# Side-chain swaps in a nanobody against a glycine cleavage system repressor

The target was the glycine cleavage system transcriptional repressor from Rhodanobacteraceae.

Target sequence: MNRPSARAGTDNQLLIHTLTPAPRTPLLTLTKRIADAGCSLSDARVSTIGNDTSLLMLATGAWDAIAKLETALAKLGRDEELRLSHYRTGPREQTGTLLPYLVEVVAADRPGILVKVVEFFSRHDIRVEQLSSMRYQAMQTGAQMFQAQITIGIPSQIHLATLRDDFLELCDGLNLDAIMDPVKF

Starting nanobody, numbered sequentially rather than by an antibody scheme: QVQLQESGGGLVQAGGSLRLSCAASGSFPSIRKSGWYRQAPGKEREQVAGIFLHKTKIYADSVKGRFTISRDNDTVYLQMNSLKPEDTAVYYCAANSRLILGPGYPFDYWGQGTQVTVSS

The predicted pose of the binder on its target:
């Protein structure tokens, strides 16, 4: 069975990023430009952190559609004075089957929680796919809290039960409440 | 089909102690986050304590040092010491199967409540 992407000319990818202060967001404009160029939006992330909104988008299409989009984005960035960057990128390198897992961490807020968790995954060559963290005051109690939600890809050859036990033991020693569960679709 | 059942409420003299229990029943997969709320007549419901899995515990200022939340498997406890008439309220157990929720989001599962009355 043939892979259609590269041979059909539809496997070109453009990564696009913008950063804007609130309340400005070029979300509608960018999605329209992608569609108008004849490109598909393969992946998109929108994050508002503090007073700024970050958009990260992956467009795919034929070589000439991507070129048309590049031209349109350059013009948009100038005309709207946007912090807009883009560059051509390749498909994700195949590294074997990755099993998606969700990690959640909660603790009383203190410096250095996240670095310990990320360090564990780095030591095991586990890629962090998505990470969202925040500090908050618990409603009505006023307690200062930290939470993080992390999606990881676990290589299928790793002994999952051992990895999970080691992670949870690390978290126990750090006085963190944590889970590591498979992502359910 | 998750059901939470509180027990341990009642009448107690000021200065006394009570221990509330909250058991989960049914096909509840796992309690990951739990809390105790109370509501006195004519007042809004307020959170008095919360526990994330087993370790992180939070308390309202009005009960710090007097109340202790704890958990053993699927049972959550609230030990209430040095009780005051101001602690008189219906106490509700609450739980979720996830550790994190959005800011200000309440619990998904609630018990029916148990009355605590502290006489002067």
């Amino acid at each position: 069975m043939n892979r259609p992407s590269a041979r059909a000319g539809t496997d070109n990818q453009l990564l696009i990023h913008t950063l804007t202060p609130a309340p400005r967001t070029p979300l509608l404009t960018l999605t329209k430009r992608i569609a108008d160029a004849g490109c598909s939006l393969s992946d998109a992330r929108v994050s508002t952190i503090g007073n700024d909104t970050s958009l990260l988008m992956l467009a795919t299409g034929a070589w000439d559609a991507i070129a048309k989009l590049e031209t349109a984005l350059a013009k948009l960035g100038r005309d709207e004075e946007l912090r807009l960057s883009h560059y051509r990128t390749g498909p994700r390198e195949q590294t074997g089957t990755l099993l998606p897992y969700l990690v959640e961490v909660v603790a009383a807020d203190r410096p250095g929680i996240l670095v310990k968790v990320v360090e564990f995954f780095s030591r095991h060559d586990i890629r962090v796919e998505q990470l969202s963290s925040m500090r908050y005051q618990a409603m009505q109690t006023g307690a200062q809290m930290f939470q993080a939600q992390i999606t990881i890809g676990i290589p299928s050859q790793i002994h999952l039960a051992t990895l999970r036990d080691d992670f949870l033991e690390l978290c126990d020693g750090l006085n963190l409440d944590a889970i590591m569960d498979p992502v359910k679709f | 089909q998750v059901q939470l059942q509180e027990s341990g409420g009642g009448l107690v003299q000021a200065g006394g102690s009570l221990r509330l229990s909250c058991a989960a029943s049914g096909s509840f997969p796992s309690i990951r986050k739990s809390g105790w709320y109370r509501q006195a007549p004519g007042k809004e419901r307020e959170q008095v304590a919360g526990i994330f899995l087993h370790k992180t515990k939070i308390y309202a200022d009005s009960v710090k040092g007097r109340f202790t939340i704890s958990r053993d498997n699927d049972t959550v406890y609230l030990q209430m010491n040095s009780l005051k008439p101001e602690d008189t309220a219906v106490y509700y157990c609450a739980a979720n199967s996830r550790l994190i929720l959005g800011p200000g989001y309440p619990f998904d599962y609630w018990g029916q409540g148990t009355q605590v009355t502290v006489s002067s």

However plausible they look, all structures and binding effects here were computed, not measured.

## Design 1: F52Y, L53N, L99N, G104D

In the starting binder, Phe52 lay against target Val106, Met145 and Asp177, and Leu53 against Asp177. Binder Leu99 touched target Glu104, Val106, Asp177 and Ala178, while Gly104 had no steady partner.

For this binder, the swaps were predicted to hinder binding. No reliable pose emerged, but replacing two interface leucines with polar asparagines may have cost hydrophobic packing.

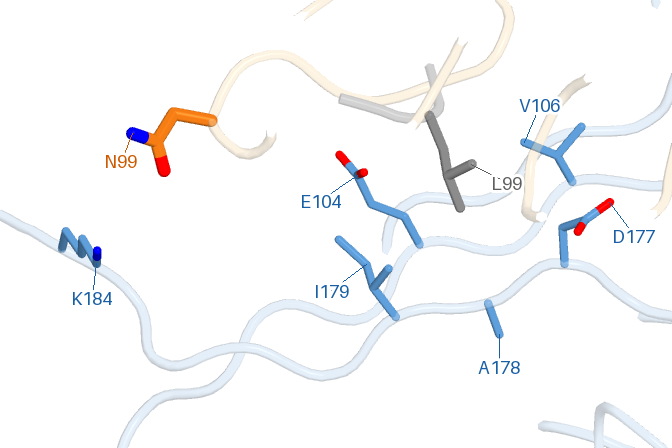
L99N overlaid on the earlier pose, with the old side chain gray, the new one orange, and target residues including Glu104, Val106 and Ala178 blue. Here and below, any dashes link polar atoms that lie close in one sampled model; the text goes by what most predictions agree on, which may be fewer bonds.

## Design 2: F52Y, L53N, Y59F, L99N

The same swaps at binder Phe52, Leu53 and Leu99 came with one at Tyr59, which grazed target Thr141.

Against the current lead, still the starting nanobody, predicted binding was weaker. The pose was again uncertain. The three shared swaps were the likely cause, though none was isolated.

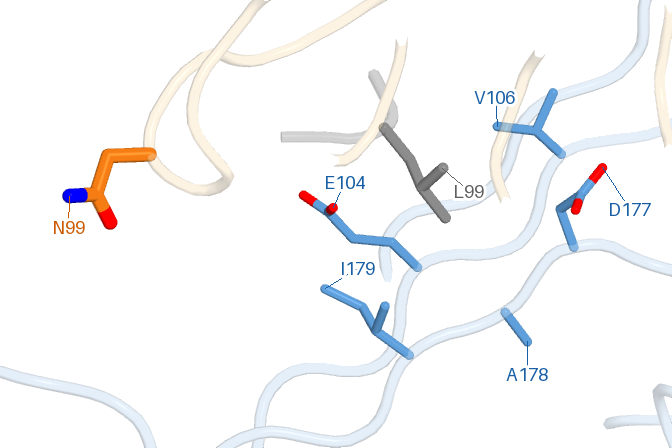
L99N overlaid on the earlier pose, near target Glu104, Val106 and Ile179.

## Design 3: R98N

Binder Arg98, in CDR3, formed a salt bridge with target Glu104.

For R98N, the computed verdict was neutral, and the swap was not kept. Asn98 found no lasting contact, while binder Leu101 gained a backbone hydrogen bond to target Gln147. The salt bridge seemed dispensable, or its loss was offset.

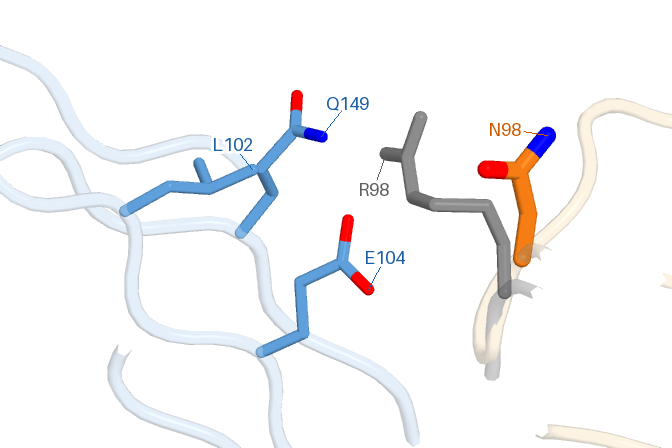
R98N beside target Leu102, Glu104 and Gln149.

## Design 4: H54K

Binder His54, in CDR2, made a backbone hydrogen bond to target Asp177.

The H54K design was expected to bind more tightly than the current lead, and replaced it. Lys54 kept that bond and added one to the backbone of target Ala178, plausibly through its longer reach. Binder Arg32 also gained a salt bridge to target Glu104 but left Ile179.

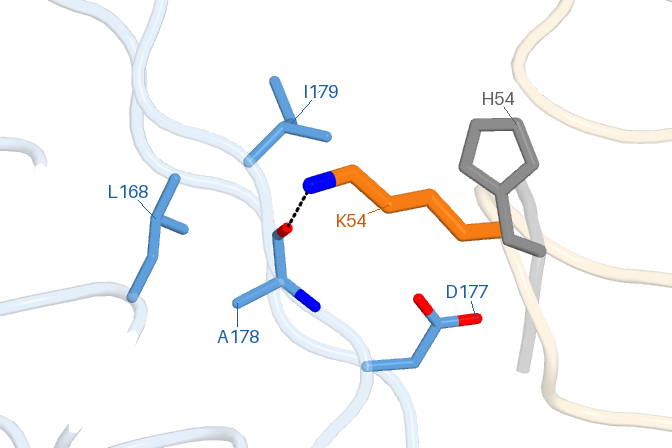
H54K near target Asp177 and Ala178, with the old binder overlaid on the new pose.

## Design 5: K55H, Y105D

Binder Lys55 formed a salt bridge with target Asp172 and contacted Asp177. Binder Tyr105 had no regular partner.

Predicted binding after these swaps was on par with the current lead, which stayed. In a shifted pose, His55 hydrogen-bonded to target Asp172 and Asn175, and binder Lys54 took over the salt bridge. Losses elsewhere, including binder Arg32's bridge to target Glu104, may have cancelled these gains.

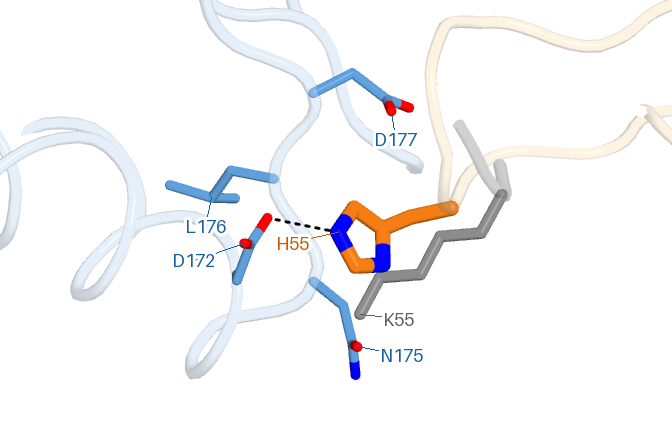
K55H near target Asp172, Asn175 and Leu176, with the old binder overlaid on the new pose.

## Design 6: L101E

Binder Leu101, in CDR3, rested on target Ser132, Ser133, Met134 and Gln147.

Built from the current lead, the L101E design was modelled as the weaker binder. Glu101 only brushed Met134 and Gln147, and binder Leu99 and Ile100 lost backbone hydrogen bonds to target Gln149 and Gln147. A carboxylate probably suited this uncharged patch poorly.

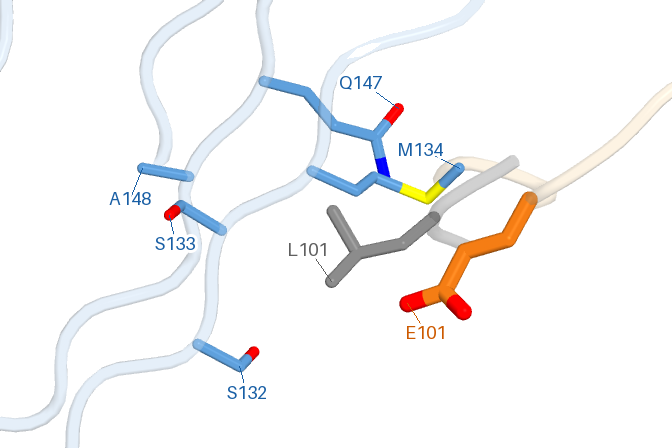
L101E beside target Ser132, Ser133, Met134 and Gln147.

## Design 7: F52W, K55H

Binder Phe52 sat on target Val106 and Met145, and Lys55 paired with target Asp172.

For this binder, the two swaps were predicted to help binding, and both were carried forward. The larger Trp52 also reached target Asp177. His55 hydrogen-bonded to target Asp172 and lay along Asn175 to Asp177, while binder Lys54 bridged to Asp172. K55H had been neutral alongside Y105D, which hinted at a role for the tryptophan, but neither swap was tested alone.

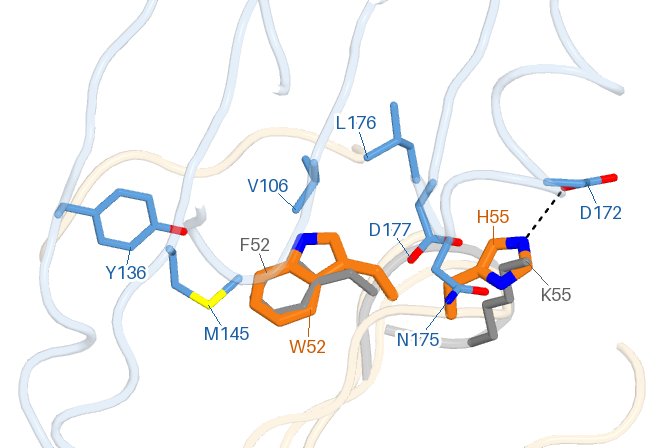
F52W and K55H near target Val106, Met145 and Asp172, with the old binder overlaid on the new pose.

## Design 8: K54R, H55R

Binder Lys54 and His55 both engaged target Asp172 and Asp177.

Against the current lead, the double arginine design was predicted to be far weaker. Both arginines formed salt bridges with Asp172, but the pose moved, and binder Trp52, Thr56 and Ile58 lost packing on target Asp177, Ala107 and Ala143, respectively. The bulky guanidinium groups may have displaced CDR2 despite their suitable charge.

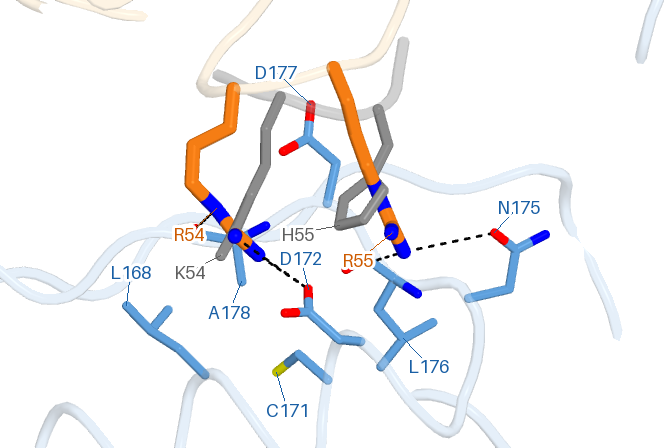
K54R and H55R near target Asp172 and Asp177, with the old binder overlaid on the new pose.

## Design 9: R32T, K54N, Y59N, L99F

Binder Arg32, in CDR1, touched target Ile179 and paired with Asp181. Binder Lys54 paired with target Asp172, Tyr59 skimmed Thr141, and Leu99 covered strand residues including Val106 and Ile179.

The computed verdict on this set was strongly unfavorable. No trustworthy pose was found. Lost charge pairing or crowding by Phe99 could have been responsible.

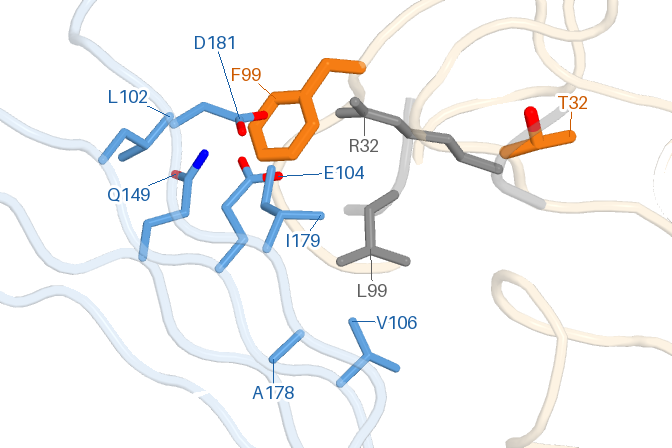
L99F and R32T overlaid on the earlier pose, near target Val106, Ile179 and Asp181.

## Design 10: L53G

Binder Leu53 leaned on target Asp177 and Ala178.

The L53G design was expected to bind far less tightly than the current lead. It could not be placed reliably. Glycine presumably removed packing and loosened a loop whose backbone bonded to Asp177.

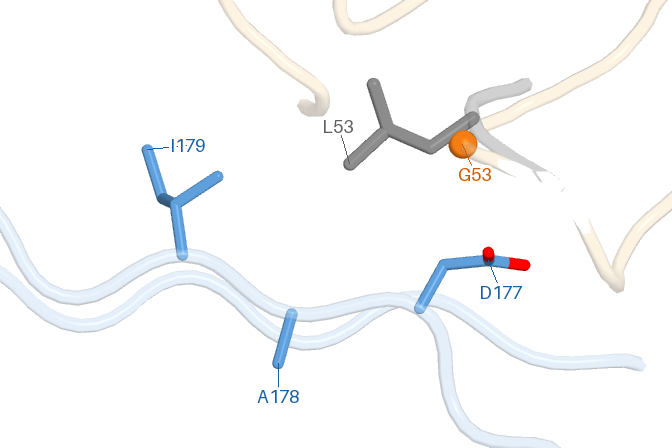
L53G beside target Asp177, Ala178 and Ile179.

## Design 11: R32K, K54S, H55R, P103Y

Binder Arg32 bridged to target Asp181, Lys54 and His55 held target Asp172 and Asp177, and Pro103 lightly touched target Met134.

Predicted binding after these swaps was far worse than that of the current lead. Without a dependable pose the cause stayed open, though design 8 had also altered positions 54 and 55.

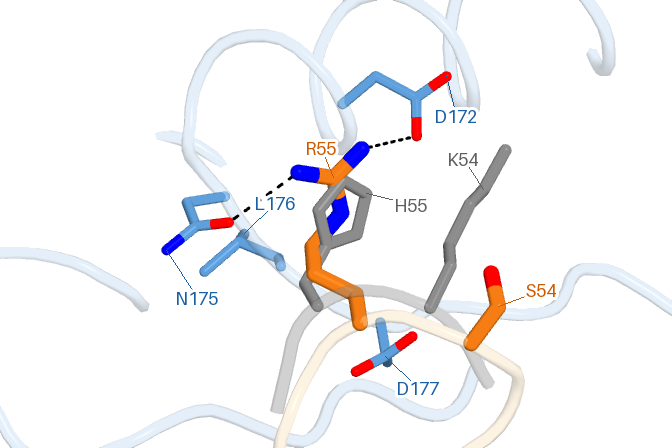
H55R and K54S beside target Asp172, Asn175 and Asp177.

## Design 12: K54N

Binder Lys54 lay against target Asp172, formed a salt bridge with it, and bonded through its backbone to Asp177.

Made from the current lead, the K54N design was modelled as much the weaker binder. Its contacts were unresolved, but short, neutral asparagine likely lacked lysine's reach and charge. This swap alone could have accounted for design 9.

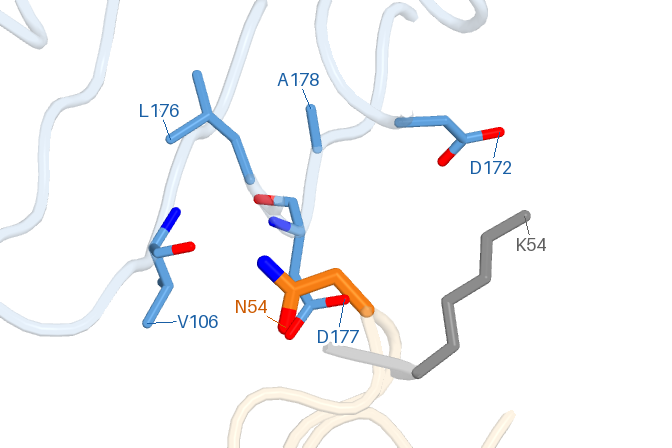
K54N overlaid on the earlier pose, near target Asp172 and Asp177.

## Design 13: I100L

Binder Ile100, in CDR3, contacted target Glu104, Val106, Gln147 and Gln149.

For this binder, I100L was predicted to help binding, and it joined the current lead. Leu100 kept all those partners except Val106. Binder Gly102 and Leu53 gained backbone hydrogen bonds to target Gln147 and Asp177, respectively. Moving the side-chain branch away from the backbone may have let the loop settle better.

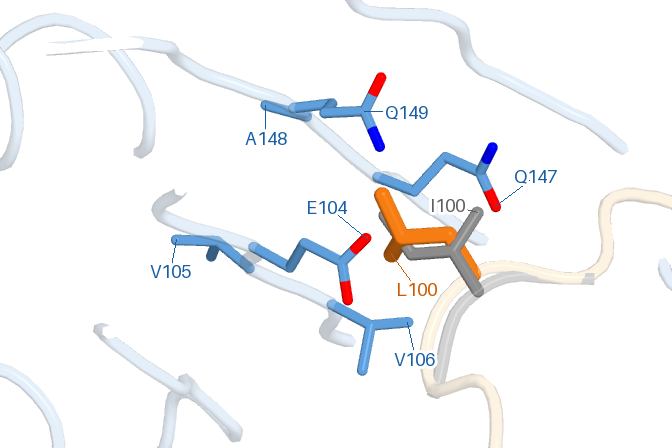
I100L beside target Glu104, Val106, Gln147 and Gln149.

## Design 14: L53F, I58V, L100G, G102D

Binder Leu53 touched target Asp177 and Ala178, and Ile58 touched target Thr141 and Ala143. Binder Leu100 and Gly102 both engaged target Gln147.

Against the current lead, computed binding was far weaker. No credible pose remained. Three packing side chains had changed size at once, so blame could not be assigned.

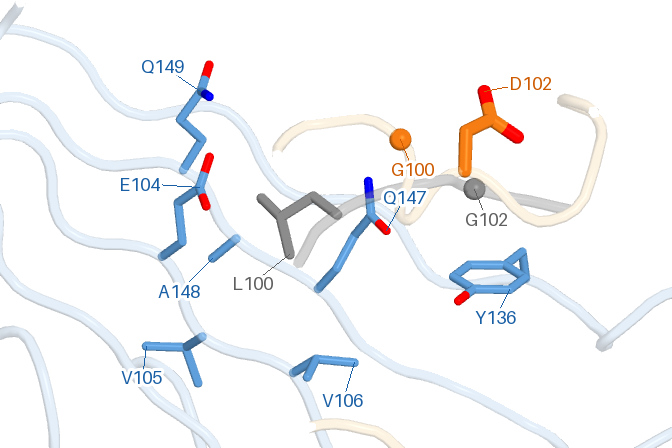
L100G and G102D overlaid on the earlier pose, near target Glu104, Tyr136 and Gln147.

## Design 15: L53E

Binder Leu53 rested on target Asp177 and Ala178, with its backbone bonded to Asp177.

For L53E, the predicted verdict was strongly unfavorable. The pose was undetermined, but repulsion from Asp177 was plausible. Together with L53G, this suggested a need for leucine's nonpolar packing.

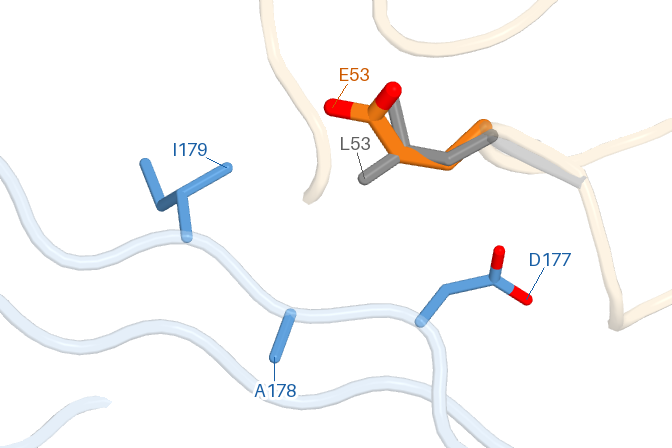
L53E beside target Asp177, Ala178 and Ile179.

## Design 16: S97L, R98Q, L101V, Y105D

In the current lead, CDR3 residues Ser97, Arg98 and Tyr105 had no persistent target contact, and Leu101 only grazed target Gln147.

This design was expected to bind more tightly, and all four swaps were kept. Val101 brushed target Tyr136 and Gln147, and the other three still lacked steady partners. Binder Pro103 gained a backbone-to-backbone hydrogen bond with target Met139. Direct contacts of the swapped residues did not explain the gain, which may have come from loop shape.

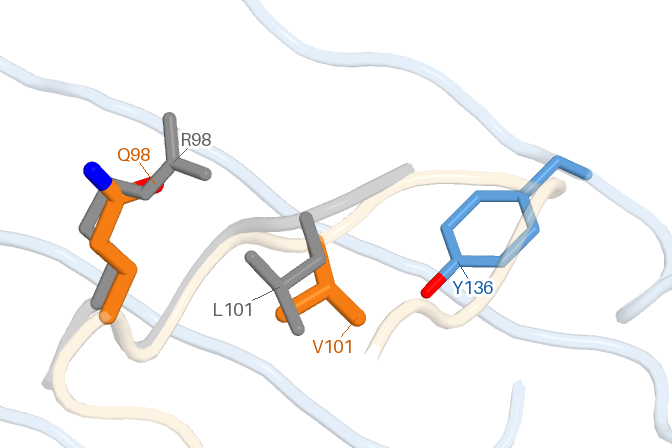
L101V and R98Q, with target Tyr136.

## Design 17: Y59E, L100I, V101A, G102Q

Binder Tyr59 skimmed target Thr141, and Val101 skimmed target Tyr136 and Gln147. Binder Leu100 lay on target Glu104, Gln147 and Gln149, and Gly102 bonded through its backbone to Gln147.

Predicted binding after these swaps was worse than that of the current lead. Ile100 traded target Gln149 for Ala148, while Glu59 and Ala101 made only light contact. The bond from position 102 vanished, as did that between binder Pro103 and target Met139. Replacing glycine or undoing I100L may have reshaped the loop.

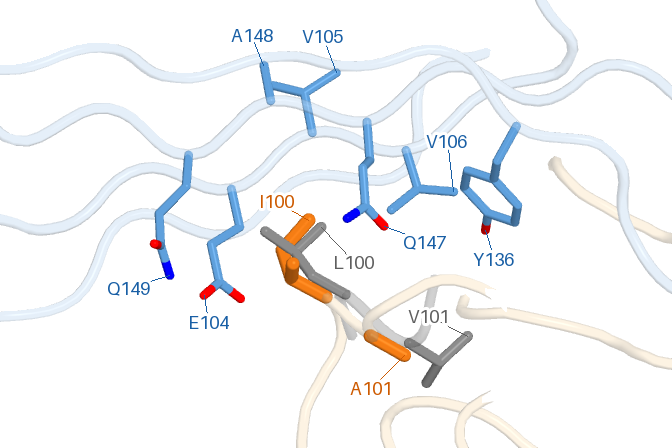
L100I and V101A beside target Glu104, Tyr136, Gln147 and Gln149.

## The final design

Design 16 was the overall best, carrying F52W, H54K, K55H, S97L, R98Q, I100L, L101V and Y105D. It was predicted to bind far better than the start, with moderate confidence in the modelled interface.

Final sequence: QVQLQESGGGLVQAGGSLRLSCAASGSFPSIRKSGWYRQAPGKEREQVAGIWLKHTKIYADSVKGRFTISRDNDTVYLQMNSLKPEDTAVYYCAANLQLLVGPGDPFDYWGQGTQVTVSS

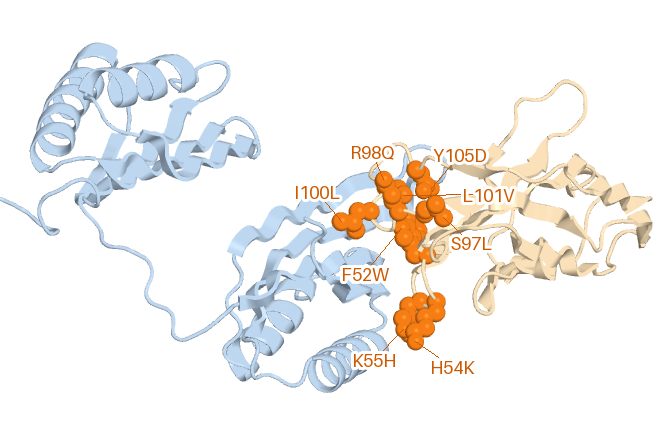
The final complex, with the target pale blue, the binder pale orange, and side chains that differ from the start as orange spheres.

## What the predictions favored

The predictions favored a CDR2 whose backbone, from Leu53 to Thr56, hydrogen-bonded to target Asp177. Single swaps supported leucine at binder position 53 and lysine at 54, near target Asp172. Tryptophan at 52, over target Val106 and Met145, and histidine at 55 were favored as a pair.

In CDR3, the best model placed leucines at 99 and 100 against the target's strands, with Gly102 and Pro103 bonding through their backbones to target Gln147 and Met139. It also kept binder Arg32 paired with target Asp181, and Ile58 against target Thr141 and Ala143, though neither was tested alone.

The predictions argued against glycine or glutamate at binder position 53, asparagine at 54, glutamate at 101, and arginines at both 54 and 55. Near the target's acidic residues, fit appeared to matter as well as charge.